# Minibinder design against a bacteriophage CI repressor helix-turn-helix domain-containing protein

The target is a bacteriophage CI repressor helix-turn-helix domain-containing protein from Alcaligenaceae, possibly just one domain of it.

Target sequence: MMDADGGQKQRIQQKEDELRDRVIYLAMDLAPAGRGIYRYLEERTGIPAARWQNVMLKRQLPTLAMLIALLDYRRPYAEWLLTGDDLGQGRSPSNERWESFLKHREWVQGNKAAGKED

Starting minibinder: MMSEEEIEKKLKDIEEWLKLLKHMIDEIEEEIIEAMIELIEAIKEKDIEKIRKVLKRLEKLFNYYGELIEEYIESEKEAEKLQ

Co-folded model of the target and the binder:
């Protein structure tokens, strides 16, 4: 329980969750407002809408195909997407926008969790 | 005082944020619709505990929806001020 394997597995899972949030952000940034986001992502990338939906609802982790697709259209975000840090040269959301986005994801998940607590 | 290039960059930046806000607003609107459907079903089943639970969820959704709408309006005004 306190062994190094347990701590490293938890750290890796956290980084995977953080990567997923960054993928969700870029997917929303790629899609135009006012259209069905999953249908647009499938039309643009060839990746089935259901897979995008599963990632957006946090039912699965992002696939390599999704990373490749997003970077084909959002290349300046590459360092931030993969590491969480744009290293001062790339592009990333501002701190204010990233915080608003994370609050939004928590609301969507927290609202569903509250509805299922019983 | 900003140059024309700085103004154009800031406007583009705000427009991109408005797009993300619109996605967020759309997502919450879908949650509200789903919750309203759940409420109708709970009323038909006469499930008082589920009715109470869904109404509490709707209250939280509308409060957050209002916050998103306010941020969207503020961002629009910021963009209008630059034009």
């Amino acid at each position: 329980m306190m062994d190094a394997d347990g701590g490293q597995k938890q750290r890796i899972q956290q980084k995977e969750d953080e990567l997923r949030d960054r993928v969700i952000y870029l997917a929303m940034d790629l899609a135009p407002a006012g259209r069905g986001i999953y249908r647009y992502l499938e039309e643009r990338t060839g990746i089935p809408a259901a897979r995008w939906q599963n990632v957006m609802l946090k039912r699965q982790l992002p696939t390599l195909a999704m990373l490749i697709a997003l970077l084909d259209y959002r290349r300046p975000y590459a360092e931030w997407l993969l590491t969480g840090d744009d290293l001062g040269q790339g592009r990333s959301p501002s701190n204010e926008r990233w915080e608003s986005f994370l609050k939004h994801r928590e609301w969507v998940q927290g609202n569903k969790a509250a509805g299922k607590e019983d | 005082m900003m140059s024309e290039e700085e103004i154009e960059k800031k406007l583009k930046d705000i427009e991109e944020w408005l797009k993300l806000l619109k996605h967020m607003i759309d997502e919450i609107e879908e949650e509200i619709i789903e919750a309203m459907i759940e409420l109708i079903e709970a009323i038909k089943e006469k499930d008082i505990e589920k009715i109470r639970k869904v109404l509490k969820r709707l209250e939280k959704l509308f409060n957050y929806y209002g916050e998103l709408i306010e941020e969207y309006i503020e961002s629009e005004k910021e963009a209008e001020k630059l034009q």

All structures and outcomes here are model predictions rather than experimental measurements.

## Round 1: L61R, Y65L

In the binder's second helix, Leu61 only grazes target Asn111, and Tyr65 has no lasting target contact. Replacing both is computed to be favorable, and this design becomes the current lead. Arg61 packs against Asn111, while Leu65 stays out of contact. Arginine's longer reach may explain the gain, though neither change is tested alone.

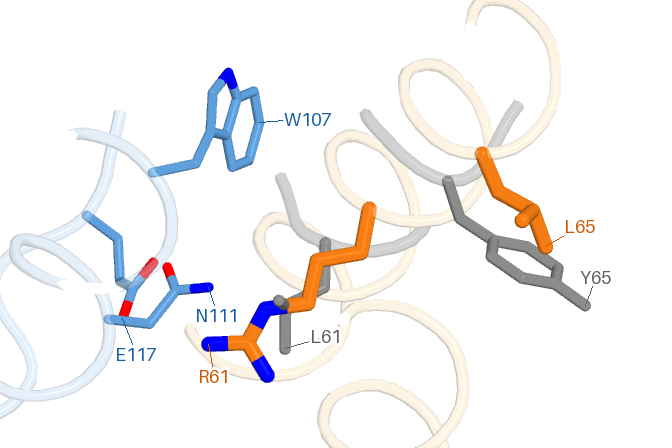
L61R and Y65L with target Trp107, Asn111 and Glu117; close-ups show old side chains in gray, new ones in orange and target residues in blue. Dashes in these pictures mark polar contacts in a single prediction; the text goes by what most predictions agree on, which may be fewer bonds.

## Round 2: E16L, E31S

Both positions lie in the binder's first helix. Glu16 hydrogen-bonds to target Tyr25 and Tyr77 and forms a salt bridge with Arg91, but sits near the like-charged Asp29. Glu31 hydrogen-bonds to target Asn111. The pair is computed to be roughly neutral, so the current lead stays. Leu16 packs on target Tyr25, Asp29 and Tyr77, and Ser31 on Trp107. Packing and relief of charge repulsion may offset the lost polar bonds.

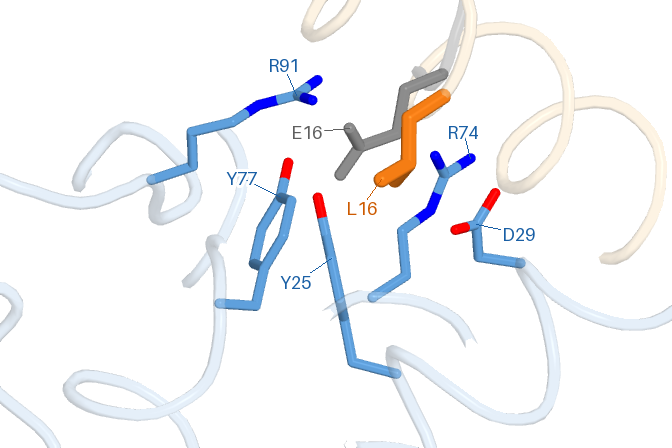
E16L with target Tyr25, Asp29, Arg74, Tyr77 and Arg91.

## Round 3: E16F, E31N

The same two glutamates, facing the target's tyrosines and Asn111 respectively, become phenylalanine and asparagine. This design is far less likely to bind, by the model. Phe16 only brushes target Asp29 and Tyr77, and Asn31 scarcely reaches Asn111. Here, it seems, little packing replaces the lost bonds.

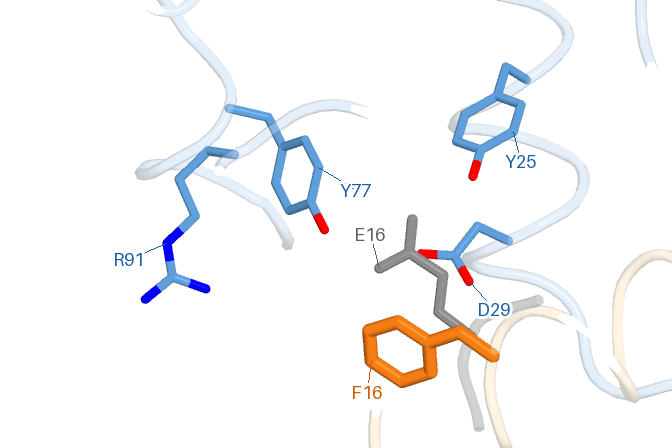
E16F with target Tyr25, Asp29, Tyr77 and Arg91.

## Round 4: E16D, K22R, R57K

Each change preserves charge. Binder Glu16 bonds to the target's tyrosines, Lys22 rests on target Ala33, and Arg57 grazes Gly115. Together the changes are expected to hurt. Arg22 still meets Ala33, and Lys57 has no stable contact. Asp16 keeps the Arg91 salt bridge and the Asp29 repulsion but appears too short to reach either tyrosine, a plausible cost.

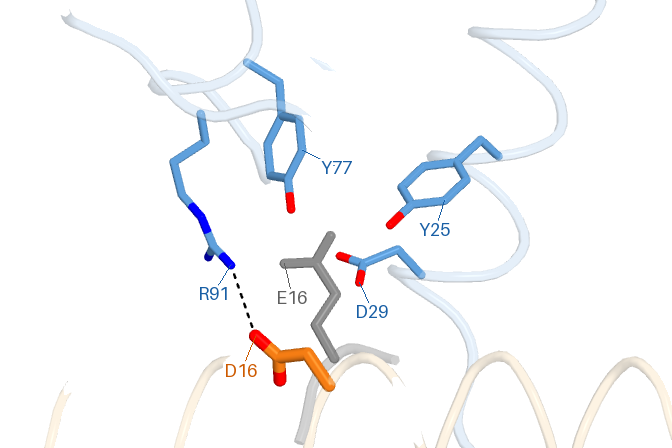
E16D with target Tyr25, Asp29, Tyr77 and Arg91.

## Round 5: L20N, M24I, Y64M

Binder Leu20 packs on target Tyr25, Met28, Asp29 and Phe101, and Met24 on Phe101 and His104. Binder Tyr64 hydrogen-bonds to His104 and lies against Trp107. Changing all three is computed to be highly unfavorable. Asn20 retains only Tyr25 and Phe101, Ile24 trades Phe101 for Met28, and Met64 cannot make the hydrogen bond. A polar group in this largely hydrophobic patch is one suspect among several.

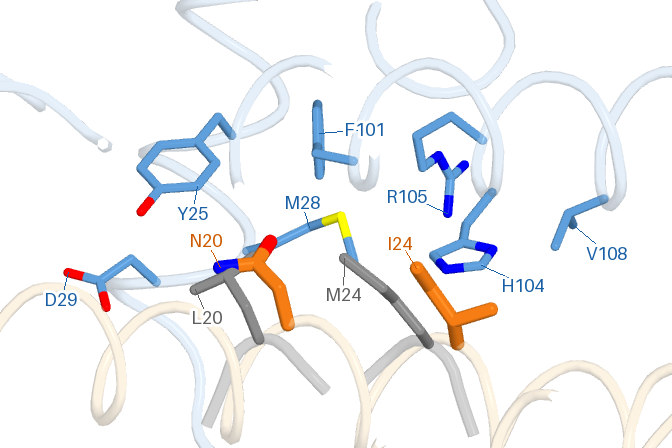
L20N and M24I with target Tyr25, Met28, Asp29, Phe101, His104, Arg105 and Val108.

## Round 6: M24Q, K60H

Binder Met24 sits against target Phe101 and His104, while Lys60 packs on Trp107 and hydrogen-bonds to the Asp118 backbone. The changes are expected to hurt badly. Gln24 loses Phe101, and His60 makes only glancing contact with Trp107. An amide probably suits the phenyl ring less well than methionine does, though His60 may share the cost.

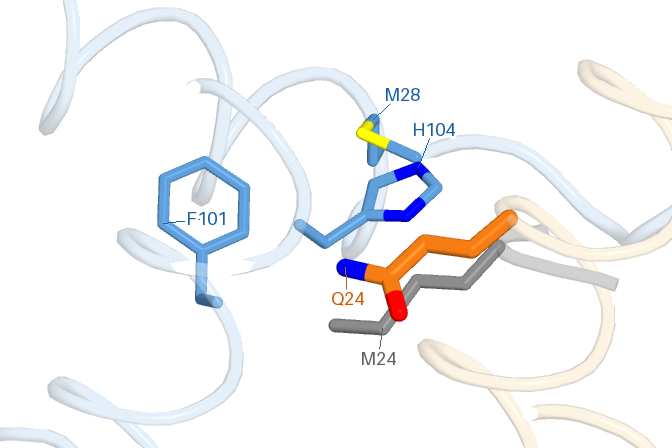
M24Q with target Met28, Phe101 and His104.

## Round 7: H23R, M24Y

Binder His23 hydrogen-bonds to the backbone of target Met28 and Ala31 and packs on both, as well as on Ala33 and Ile37. Its neighbor Met24 covers target Phe101 and His104. By the model, the variant is much less likely to bind. No reliable bound arrangement emerges, so there are no contacts to interpret. Two larger side chains may simply crowd the center of the interface.

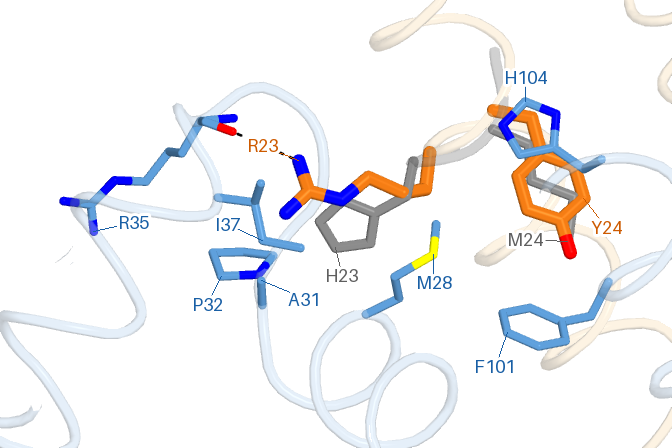
H23R and M24Y with target Met28, Ala31, Pro32, Arg35, Ile37, Phe101 and His104.

## Round 8: E31F, E38R, E71D

Binder Glu31 bonds to target Asn111, Glu38 has no consistent partner, and Glu71 grazes Ser100. This set is expected to help, and it becomes the current lead. Phe31 spreads across target Trp107, Val108, Asn111 and Lys112. Arg38 reaches the Gly115 backbone and Asp118, while Asp71 makes no lasting contact. Binder Arg57 also gains a salt bridge to Asp118. Aromatic packing and a better charge match with the target's acidic end could both contribute.

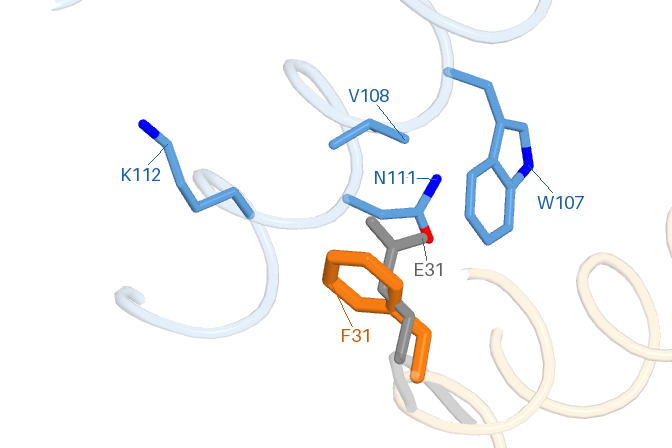
E31F with target Trp107, Val108, Asn111 and Lys112.

## Round 9: W17L

Binder Trp17 lies against target Arg97 and Ser100. Leucine here is computed to be unfavorable. It keeps Arg97 but loses Ser100, and nearby salt bridges rearrange. The broad indole ring probably covers this surface better.

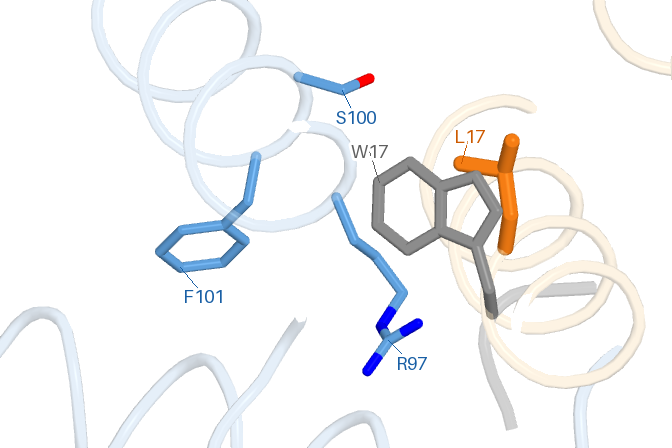
W17L with target Arg97, Ser100 and Phe101.

## Round 10: I14D, E16Y, I28W

Binder Ile14 skims target Arg97, Glu16 bonds to Tyr25, Tyr77 and Arg91, and Ile28 packs on His104 and Trp107. The model makes this combination far less likely to bind. Asp14 gains a salt bridge to Arg97, but Tyr16 touches only Asp29, and the binder shifts position. Trp28 covers target Trp107, Val108 and Asn111, while binder Phe31 loses Trp107. The added bulk may displace existing contacts.

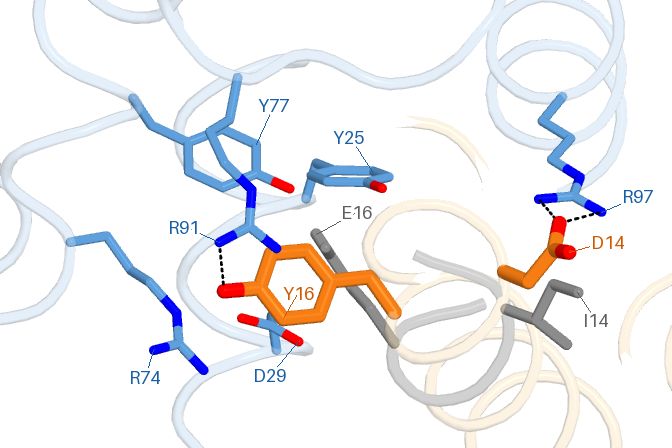
E16Y and I14D with target Tyr25, Asp29, Arg74, Tyr77, Arg91 and Arg97.

## Round 11: K19A, E67Q

Binder Lys19 packs on target Asp29 and hydrogen-bonds to its backbone, and Glu67 pairs with target Lys103. Removing both charges is expected to hurt. Ala19 only brushes target Ala31 and Ala33, and Gln67 has no regular partner. Either lost polar interaction could be responsible.

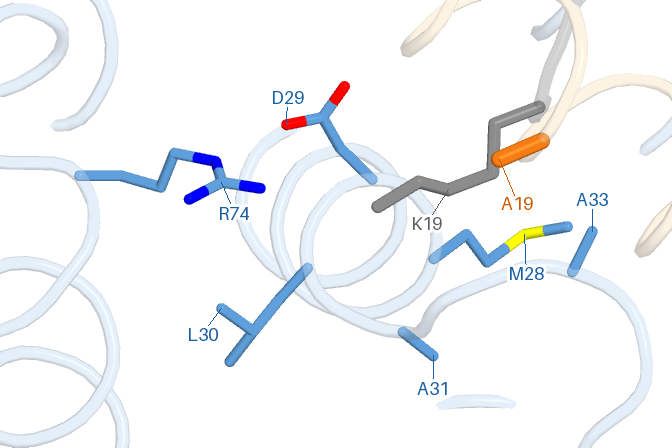
K19A with target Met28, Asp29, Leu30, Ala31, Ala33 and Arg74.

## Round 12: I28V

Binder Ile28 contacts target His104 and Trp107. With valine, the design is more likely to bind, by the model, and takes over as the current lead. Val28 touches only Trp107. Binder Tyr64 stops packing on His104, and Arg38 gains a salt bridge to target Asp118. The smaller side chain may let the helices settle better, but the contacts do not clearly explain the gain.

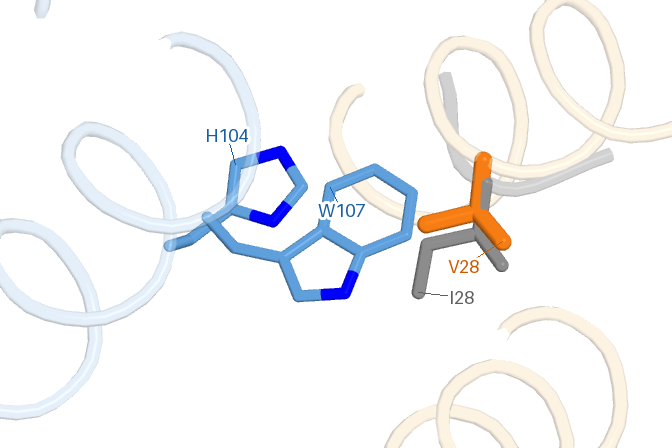
I28V with target His104 and Trp107.

## Round 13: D13N, F31E

Binder Asp13 forms a salt bridge with target Arg91 and a backbone hydrogen bond with Arg97. Phe31 covers the target patch from Trp107 to Lys112. The pair is computed to be unfavorable. Asn13 bonds to Arg97 but loses Arg91, while Glu31 pairs with Lys112 and packs only on Trp107. The new salt bridge apparently cannot repay the combined losses.

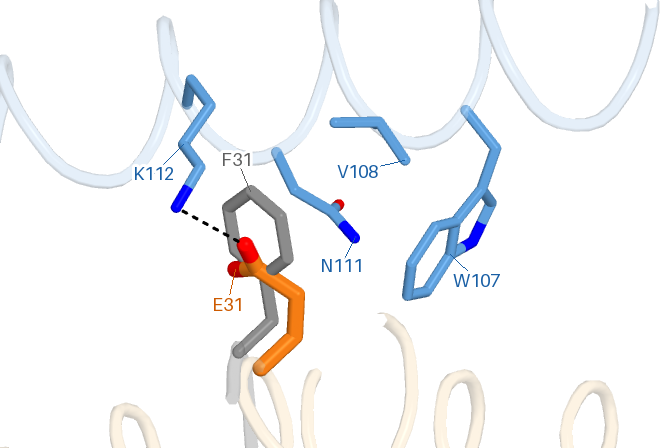
F31E with target Trp107, Val108, Asn111 and Lys112.

## Round 14: D26I, E78Q

Binder Asp26 hydrogen-bonds to the backbone of target Gly34, and Glu78 pairs with Arg97. These changes are expected to make little difference, and the current lead is retained. Ile26 packs on target Ala33, and Gln78 only skims Arg97. Both original bonds may be dispensable, or the new packing may compensate.

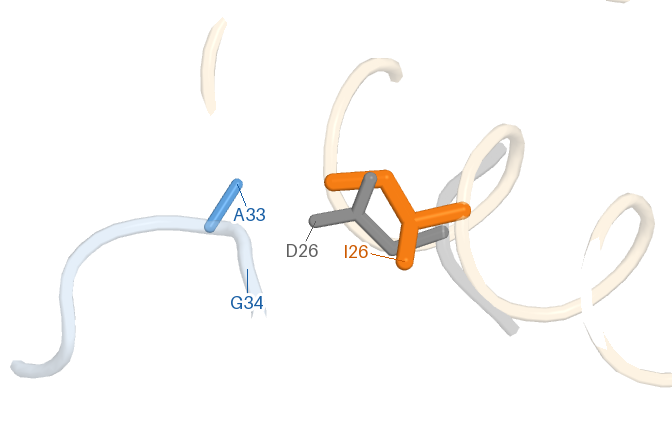
D26I with target Ala33 and Gly34.

## Round 15: L20Y

Binder Leu20 nestles among target Tyr25, Met28, Asp29 and Phe101. Tyrosine is expected to hurt. It adds hydrogen bonds to the backbone of Tyr25 and Asp29 but loses Phe101. Binder Glu16 also loses target Tyr25, and Asp13 loses Arg91, suggesting that the ring disturbs its neighbors.

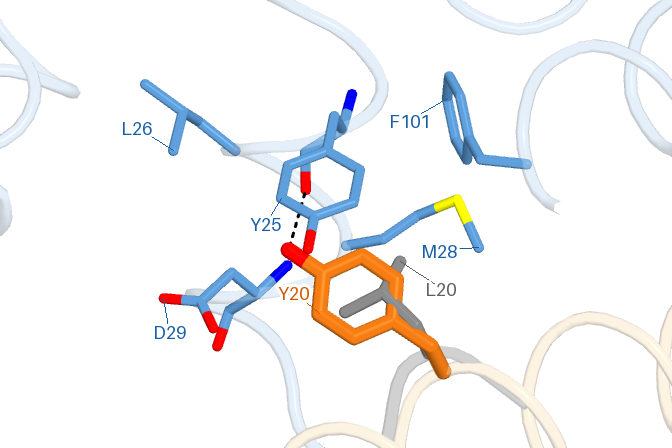
L20Y with target Tyr25, Leu26, Met28, Asp29 and Phe101.

## Round 16: H23Q, D26K, F31Y

Binder His23 and Asp26 bond to the target backbone between Met28 and Gly34, while Phe31 covers the Trp107 patch. The resulting design is less likely to bind, by the model. Gln23 bonds to the backbone of target Ala31 and Pro32 but loses Met28 and Ile37. Lys26 merely rests on Gly34, and Tyr31 loses Lys112. Thinner packing at position 23 is a possible cause, though it is not isolated.

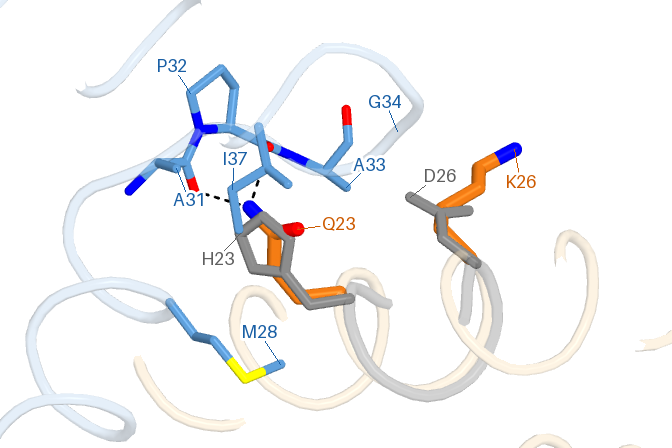
H23Q and D26K with target Met28, Ala31, Pro32, Ala33, Gly34 and Ile37.

## Round 17: D13T, H23L

Binder Asp13 pairs with target Arg91, and His23 bonds to the Met28 and Ala31 backbone. Replacing them is computed to be strongly unfavorable. Thr13 loses the salt bridge, and Leu23 packs on Met28 and Ala33 without hydrogen bonds. Histidine probably suits this loop because it offers both a flat ring and polar atoms, although Thr13 may also contribute to the drop.

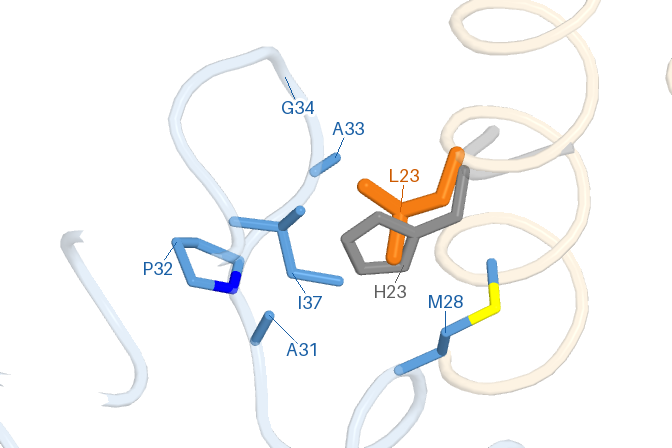
H23L with target Met28, Ala31, Pro32, Ala33, Gly34 and Ile37.

## Round 18: L20M

Binder Leu20 touches target Tyr25, Met28, Asp29 and Phe101. With methionine, the design is about as likely to bind, by the model, and the current lead stands. Met20 keeps the same partners, so a flexible hydrophobic side chain of similar size seems sufficient.

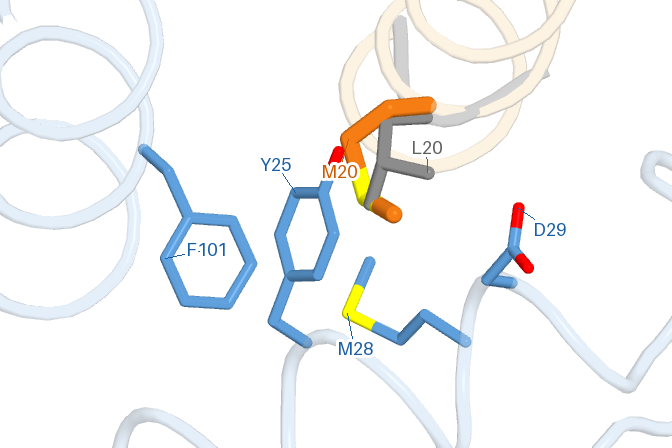
L20M with target Tyr25, Met28, Asp29 and Phe101.

## Round 19: E16Q

Binder Glu16 bonds to target Tyr25, Tyr77 and Arg91 while lying near Asp29. Glutamine is computed to be about neutral and is not adopted. Gln16 hydrogen-bonds to Asp29 and Tyr77 but gives up Tyr25 and Arg91. Turning a repulsion into a hydrogen bond plausibly balances those losses.

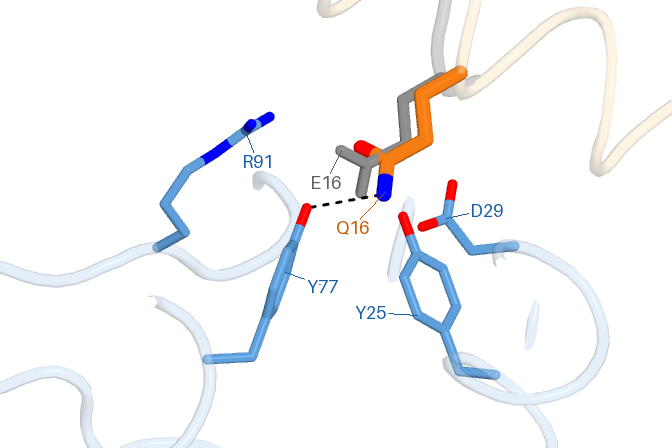
E16Q with target Tyr25, Asp29, Tyr77 and Arg91.

## The final design

The best design comes from round 12 and carries I28V, E31F, E38R, L61R, Y65L and E71D. By the model, it is far more likely to bind than the starting design, and its interface is predicted with confidence.

Final sequence: MMSEEEIEKKLKDIEEWLKLLKHMIDEVEEFIIEAMIRLIEAIKEKDIEKIRKVLKRLEKRFNYLGELIEDYIESEKEAEKLQ

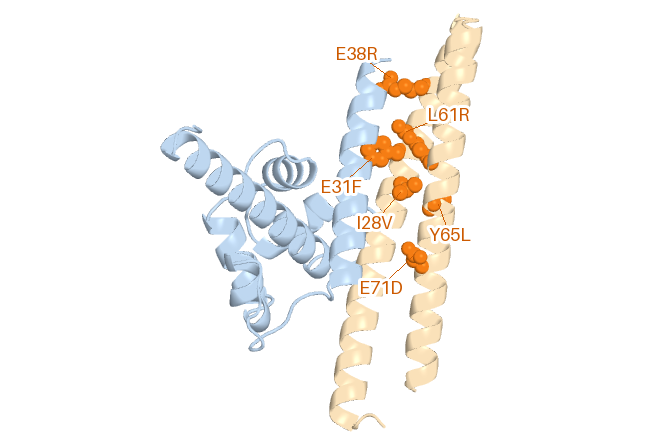
The final complex, with the target in pale blue, the binder in pale orange and side chains that differ from the start as orange spheres.

## What this target wants from a binder

The predictions favor a first helix with a hydrophobic center: leucine or methionine at 20 and methionine at 24, both against target Phe101. Around these, they favor Trp17 over target Arg97 and Ser100, histidine at 23 for the Met28 and Ala31 backbone, and a small valine at 28 beside Trp107. Binder position 16 accepts glutamate or glutamine, and perhaps leucine.

Other preferences rest on combined changes and are less certain, including those at 23 and 24. The favored designs have Phe31, Arg61 and Tyr64 around target Trp107, and Arg38 and Arg57 near the acidic Asp118. They also keep binder Asp13 opposite target Arg91, and Lys19 against Asp29.

The predictions argue against tyrosine at 20 and leucine at 17. More tentatively, they disfavor aromatics or aspartate at 16, polar side chains at 20 and 24, and extra bulk at 23, 24 and 28. An added hydrogen bond or salt bridge does not appear worthwhile when it disrupts the packing around it.